# Side-chain replacements in a minibinder against a Rhodococcus barnase inhibitor

The starting design was a helical minibinder of 76 residues, which sat against a barnase inhibitor from Rhodococcus using its first helix, a central loop and its C-terminal end. All structures and binding effects described here were computed, and none was measured.

Target sequence: MSHSNAVYVIDGRRIRSLEDFFCVVGGTVSGPGGYFGRNLDAFADCLTGGYGTPDDGKFCFVWQYSSESRSALGYAETVRQLEIRFEQCHPDNKARVRRELDRAIAAEGPTVFDWLVDIFEFRNVELELQ

Starting binder sequence: MRELSEEEIRFGLRRVRRRRRRGRPVDYERRFEDWSMADLKQFLYVAQVALSRARDPEDREALEELIEFVSEYLRR

Structure prediction before any mutation:
């Protein structure tokens, strides 16, 4: 769409897990080995601005090979991530996280891929899935 | 808590600054509901660093409120 915006390319072929996603995005925004969040909340904060992207908000992301990423970040990866979250979350949230985990085990509800796309949308950052 | 890189500290300070200014009507619990205990402890540490550097009384008060919430939340 706009060539005046900074365009950050996410190579979906490099993404086999949520951790890979953060590594890839960190590299494309902040350079090799760069940091752009290491968890969902930090990533969402970085997308809001002031963390390396242009301050004028003129930037977007293009997720290449996104169908491969969607497959890799499907329910198996979602279960893995929710198991980690259940182990590590604040005790007040364990019941909710367990219900989310049970749904993911049943292949119901959103996947990690869905979580990431929703973050771009809720933070009003343009994302093109290719 | 593992050692924080210089970049992680810098980003942490910005996250603290943002939380200090945005969220009074927004429920702090919802803002932190998916955070790990380790991330909460890291955030608290960085918030205390921010308070040690803050000069403006309004900023200091906002940081003290934030620190009090996270500290209490971690003790639940």

Binder helix 1 covered one patch of the target. Its F11 lay against target Y35, C46 and Y51, its R15 and R19 formed salt bridges with target D45, and its R18 hydrogen-bonded to target T48. Binder W35, in the central loop, met target D41. At a second patch, binder E33, D34, S36 and M37 ran along target R85, Q88, H90, N93 and R96, while binder Y73 and R76 also rested on H90.

Each round applied two replacements to the incumbent, the best design up to that point. Replacements always refer to binder residues.

## 1. Q42->L/R76->Q

After Q42->L/R76->Q, the binder was predicted to bind far more loosely, and the starting design remained the incumbent. The terminal R76 had rested on target H90 and paired with target D92, whereas Q42 in helix 3 had no stable partner. The variant could not be placed reliably on the target. Glutamine cannot form the salt bridge, which may have mattered, although an effect of leucine on the binder's fold was also possible.

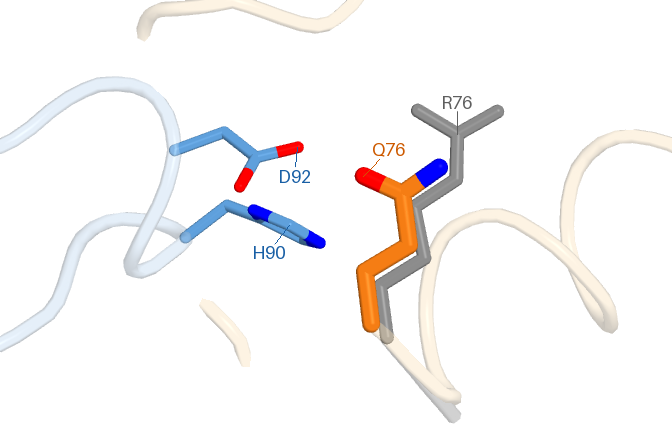
R76->Q near target H90 and D92, with the old side chain in gray, the new one in orange and target residues in blue. In every panel, a dashed line is a polar contact in that particular model; the description keeps to bonds found in a majority of the models.

## 2. S5->T/D34->N

The predicted effect of S5->T/D34->N on binding, judged against the incumbent, was an improvement, and both replacements were carried forward. Loop position 5 made no lasting target contact in either form. In the central loop, D34 had formed salt bridges with target R85 and R96, while N34 stayed against R85 and hydrogen-bonded to R96. A neutral amide thus appeared to suit this basic site, though the contacts did not explain why giving up the salt bridges would help.

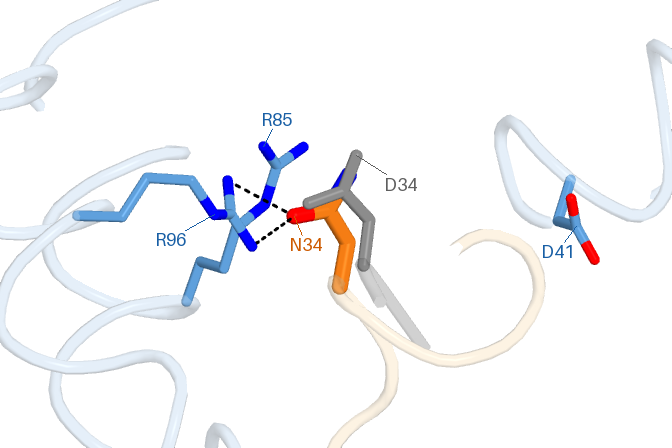
D34->N with target D41, R85 and R96.

## 3. R18->N/M37->W

Against the incumbent, R18->N/M37->W lost heavily on predicted binding and was discarded. R18 in helix 1 had hydrogen-bonded to target T48, a bond the shorter asparagine did not make. In helix 3, W37 preserved the main-chain hydrogen bond to target Q88 and lay against P91 as well as H90. The visible loss was therefore at position 18, but the bulky indole may have carried its own cost.

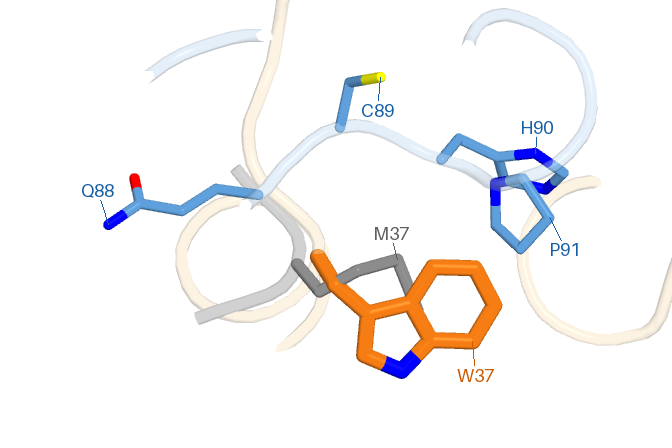
M37->W with target Q88, C89, H90 and P91.

## 4. R31->L/L66->V

When R31->L/L66->V was made, predicted binding went up, and the variant became the incumbent. R31 in helix 2 had no regular target partner, and L31 only grazed target D41. Position 66 in helix 4 stayed out of the interface. Elsewhere, binder R14 lost its packing against target Y51, and binder R15 its salt bridge to target D45. These contacts did not account for the gain, which may have arisen within the binder's own fold.

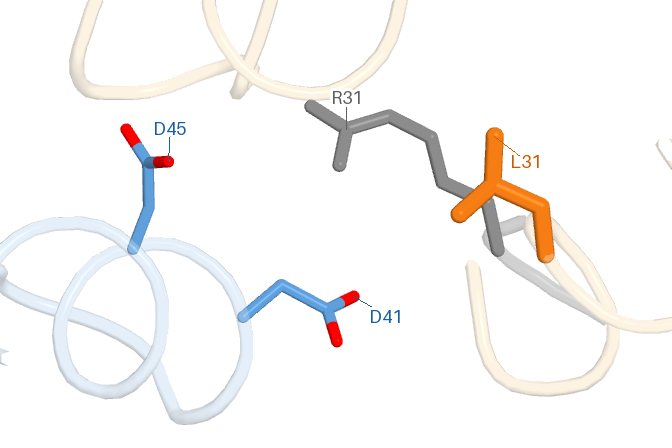
R31->L near target D41 and D45.

## 5. L4->P/R19->Y

Relative to the incumbent, L4->P/R19->Y made the modelled interaction neither clearly stronger nor weaker, and the pair was not kept. Neither position 4, in the N-terminal loop, nor position 19, in helix 1, engaged the target consistently before or after; R19 had already lost its initial salt bridge. Binder W35 gained packing against target D41, and binder R15 no longer lay close to the like-charged target R123, without evident benefit.

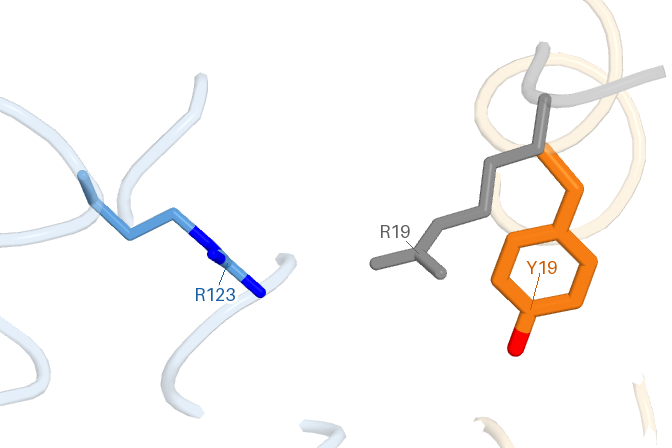
R19->Y with target R123.

## 6. R15->K/E33->L

After R15->K/E33->L, the binder was expected to bind more loosely, so the incumbent stood. In helix 1, K15 gave up the arginine's packing against target D45 while remaining near the positive target R123. Loop residue L33 retained the backbone hydrogen bonds to target N93 and R96 and still lay against R96, but could not pair with its charge. Binder R18 also lost its bond to target T48. Losses at either patch could have explained the decline.

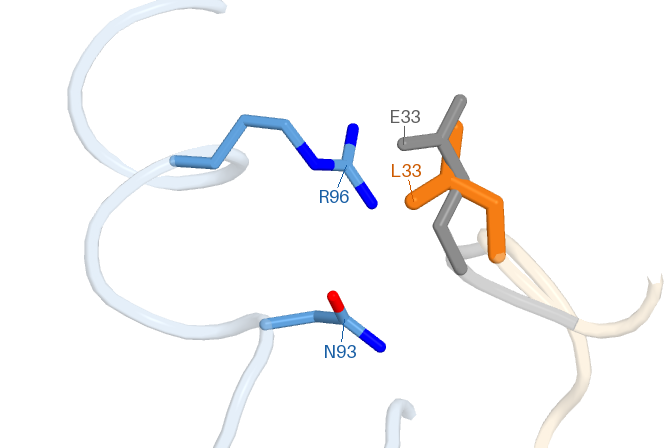
E33->L with target N93 and R96.

## 7. S36->V/Y73->N

The computed effect of S36->V/Y73->N on binding was a large reduction from the incumbent, which was retained. Loop residue S36 had touched target Q88. Y73 in helix 4 had packed against target H90, bonded to it through the backbone, and hydrogen-bonded to target N93. No dependable binding mode emerged for the variant. Asparagine lacks the reach and flat surface of tyrosine, and a branched valine may also have strained the loop.

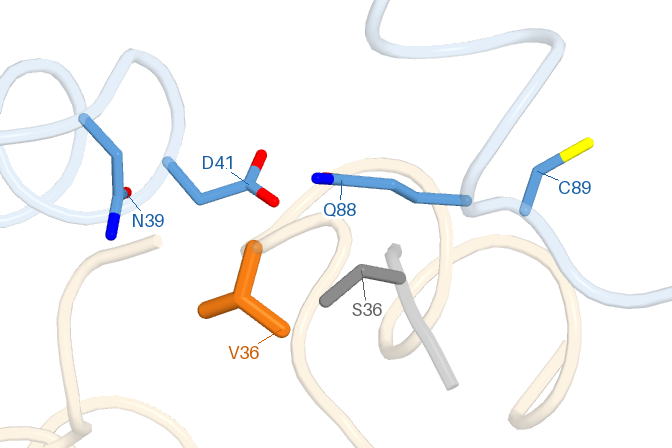
S36->V, overlaid on the incumbent's pose, with target N39, D41, Q88 and C89.

## 8. R15->Y/N34->W

Against the incumbent, R15->Y/N34->W lost by a wide margin on predicted binding and was dropped. R15 had lain against target D45, and N34 had engaged target R85 and R96. The variant's position on the target was uncertain, so new contacts could not be assigned. Tryptophan plausibly crowded a site suited to a small polar residue, while tyrosine removed a positive charge beside an acidic one.

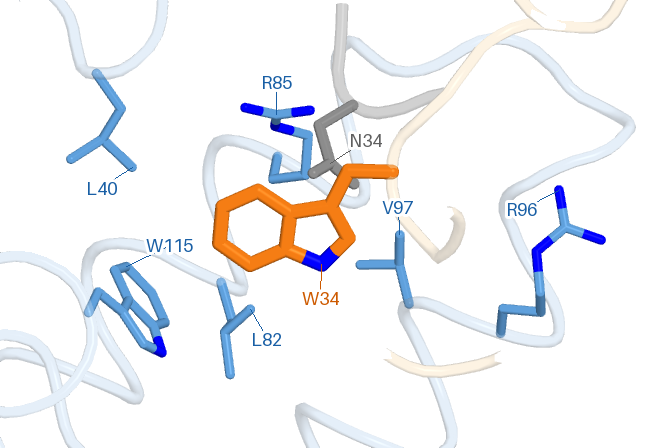
N34->W with target L40, L82, R85, R96, V97 and W115.

## 9. E33->K/W35->V

With E33->K/W35->V in the binder, predicted binding went down sharply, and neither replacement was kept. E33 had formed a salt bridge with target R96, and W35 had hydrogen-bonded to target D41. No convincing complex was obtained. Lysine would face a like charge and valine has no side-chain donor, so either could have unseated the central loop.

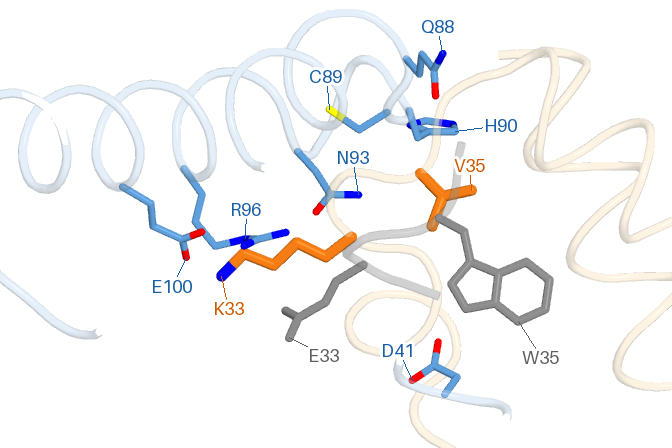
E33->K/W35->V, overlaid on the incumbent's pose, with target residues including D41, N93 and R96.

## 10. R10->E/Y73->V

Relative to the incumbent, R10->E/Y73->V made the predicted interaction much weaker and was rejected. R10 in helix 1 had only brushed target Y35, N39 and A42, whereas Y73 had been closely engaged with target H90 and N93. The variant found no well-defined pose. Loss of the tyrosine ring and hydroxyl seemed the likelier cause, although the charge reversal could have contributed.

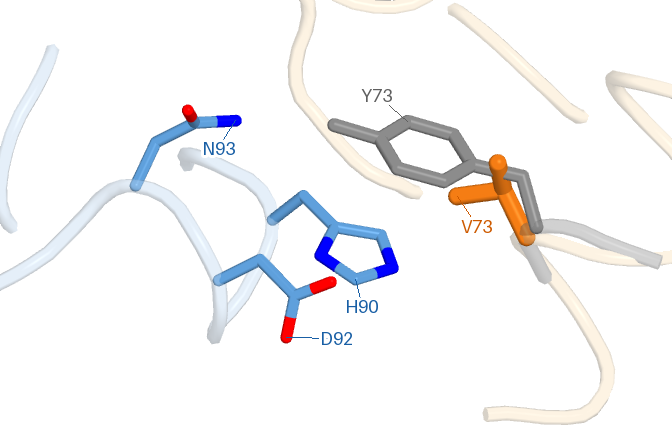
Y73->V, overlaid on the incumbent's pose, with target H90, D92 and N93.

## 11. E33->N/L40->I

After E33->N/L40->I, the binder was modelled as binding far more loosely, leaving the incumbent in place. E33 had paired with target R96, and L40 in helix 3 had made only glancing contact with target H90. The variant's placement was unreliable. Removing the charge at position 33 again accompanied a decline, but the leucine variant had kept its pose, so charge alone probably did not explain the severity.

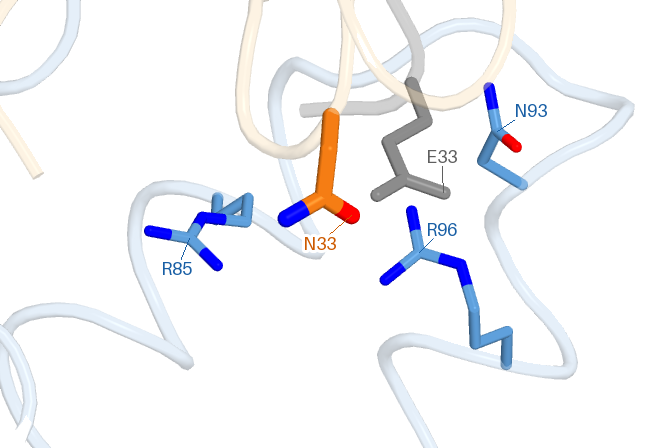
E33->N, overlaid on the incumbent's pose, with target R85, N93 and R96.

## 12. L31->A/M37->Q

The predicted effect of L31->A/M37->Q on binding, judged against the incumbent, was a reduction, and the pair was set aside. A31 lost the leucine's faint contact with target D41. Q37 maintained the main-chain bond to target Q88 and the packing against H90, but lacked the contact with P91 that methionine made in the incumbent. A flexible nonpolar side chain may have suited the proline ring better than an amide did.

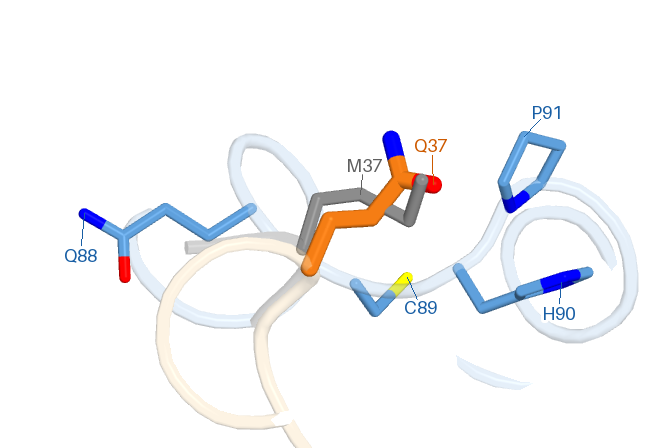
M37->Q with target Q88, C89, H90 and P91.

## 13. W35->M/Y73->T

Against the incumbent, W35->M/Y73->T fell far behind on computed binding and was not adopted. No trustworthy pose was found. Methionine could not donate the hydrogen bond that W35 had given target D41, and threonine was probably too short to span target H90 and N93 as Y73 had. Because both aromatic residues went together, their contributions could not be separated.

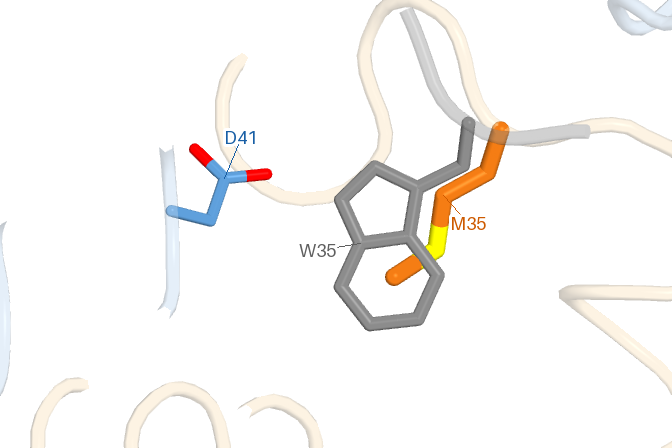
W35->M beside target D41.

## 14. S36->A/R76->K

When S36->A/R76->K was made, predicted binding stayed about level, and the incumbent was retained. A36 lay against target Q88 as serine had, suggesting that the hydroxyl was dispensable. K76 still rested on target H90 but made no salt bridge with D92. That bridge therefore seemed inessential, and its loss alone was unlikely to explain round 1.

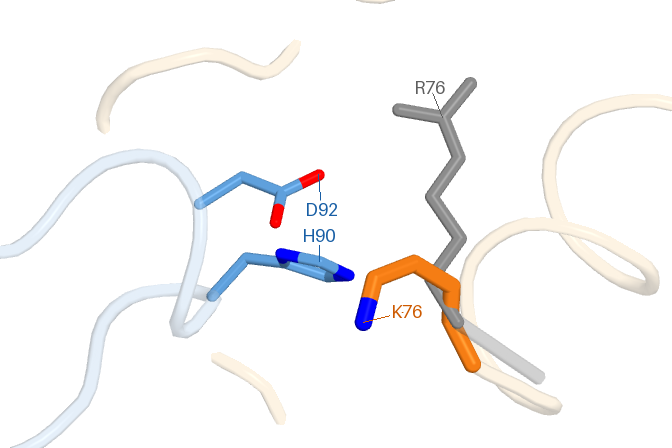
R76->K with target H90 and D92.

## 15. R18->N/Y73->Q

Relative to the incumbent, R18->N/Y73->Q made the modelled interaction far weaker and was discarded. The pair removed the arginine that bonded to target T48 and the tyrosine that engaged target H90 and N93, and the variant had no clear seat on the target. Both positions had featured in earlier steep declines, so both patches may have been weakened at once.

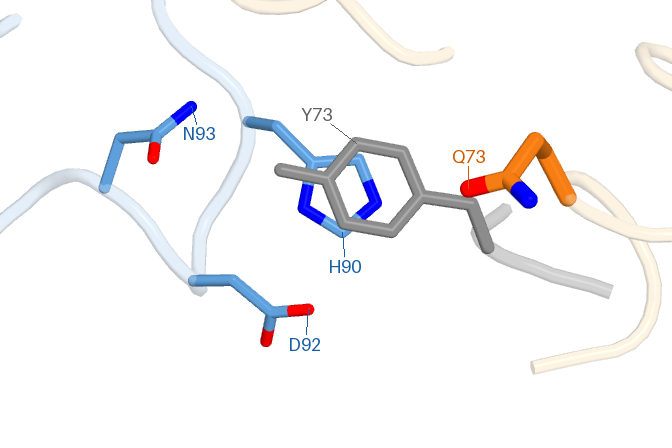
Y73->Q with target H90, D92 and N93.

## 16. E6->K/N34->S

After E6->K/N34->S, the binder was predicted to bind much more loosely, and the incumbent stood. E6 in helix 1 had lain against target Y35, while N34 had packed against target R85 and bonded to R96. The new complex was too uncertain to interpret. Serine may have been too short to meet both arginines, although the charge reversal at position 6 could equally have been responsible.

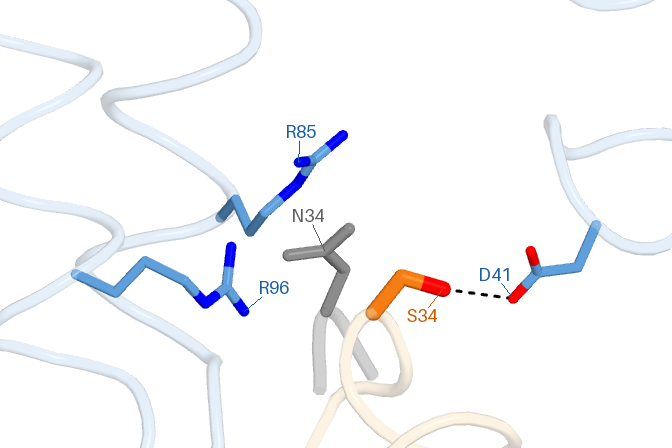
N34->S with target D41, R85 and R96.

## 17. R10->T/W35->Y

The expected effect of R10->T/W35->Y on binding was a large reduction from the incumbent, and the pair was rejected. R10 had touched the target only lightly, and W35 had donated a hydrogen bond to target D41. The variant could not be positioned with confidence. Tyrosine is also an aromatic donor, but its hydroxyl may not have matched the placement of the indole NH. A role for R10 could not be excluded.

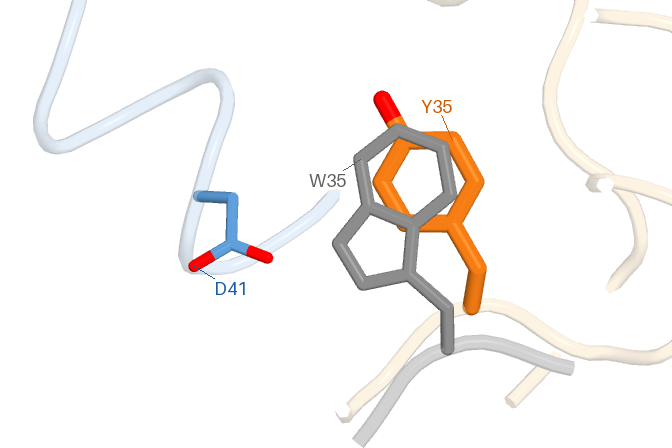
W35->Y beside target D41.

## 18. R19->W/R30->K

Against the incumbent, R19->W/R30->K won on predicted binding and was carried forward. Neither arginine had held a persistent target contact; W19 just reached target D45, and K30 in helix 2 remained unengaged. The pose shifted, however. Binder F11 gained packing against target A42, and binder R15 recovered its salt bridge with target D45. Binder R14 gave up its bonds to target D45 and T48 and settled against Y51. The benefit may have come indirectly from this reseating of helix 1.

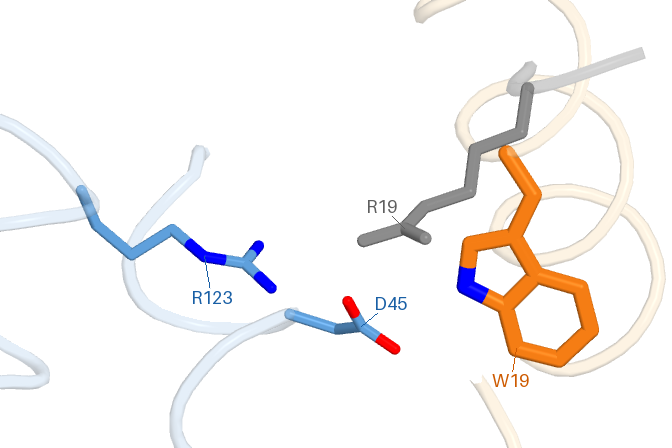
R19->W with target D45 and R123.

## The resulting design and the target's preferences

The best design combined S5->T/R19->W/R30->K/R31->L/D34->N/L66->V. It had a confidently modelled interface and was predicted to bind far better than the starting design.

Final binder sequence: MRELTEEEIRFGLRRVRRWRRRGRPVDYEKLFENWSMADLKQFLYVAQVALSRARDPEDREALEEVIEFVSEYLRR

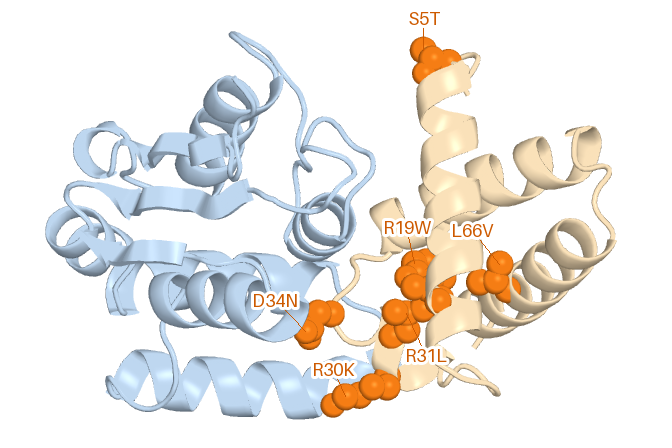
The whole final complex, with the target in pale blue, the binder in pale orange and side chains that differ from the start as orange spheres.

At the first patch, the predictions favored a helix combining an aromatic residue with long basic side chains. Binder F11, which was never varied, lay against target A42, C46 and Y51. Binder R14 packed against target G50 and Y51, binder R15 paired with target D45, and binder R18 reached target T48 and the nearby backbone.

Along the binder's central loop and into helix 3, they favored an acid at position 33 for target R96, asparagine at 34 for R85 and R96, tryptophan at 35 for D41, a small residue at 36 against Q88, and methionine at 37 over H90 and P91. Near the C-terminus, they favored tyrosine at 73 for target H90 and N93, with arginine or lysine at 76.

Because replacements came in pairs, each preference remained an inference, and the gains mostly involved positions with little direct contact. The predictions thus favored varying the periphery while preserving the central contacts. They argued against replacing binder R15 or R18, removing the acid at 33, changing the size of residue 34, making residue 37 bulky or polar, and, most consistently, giving up W35 or Y73.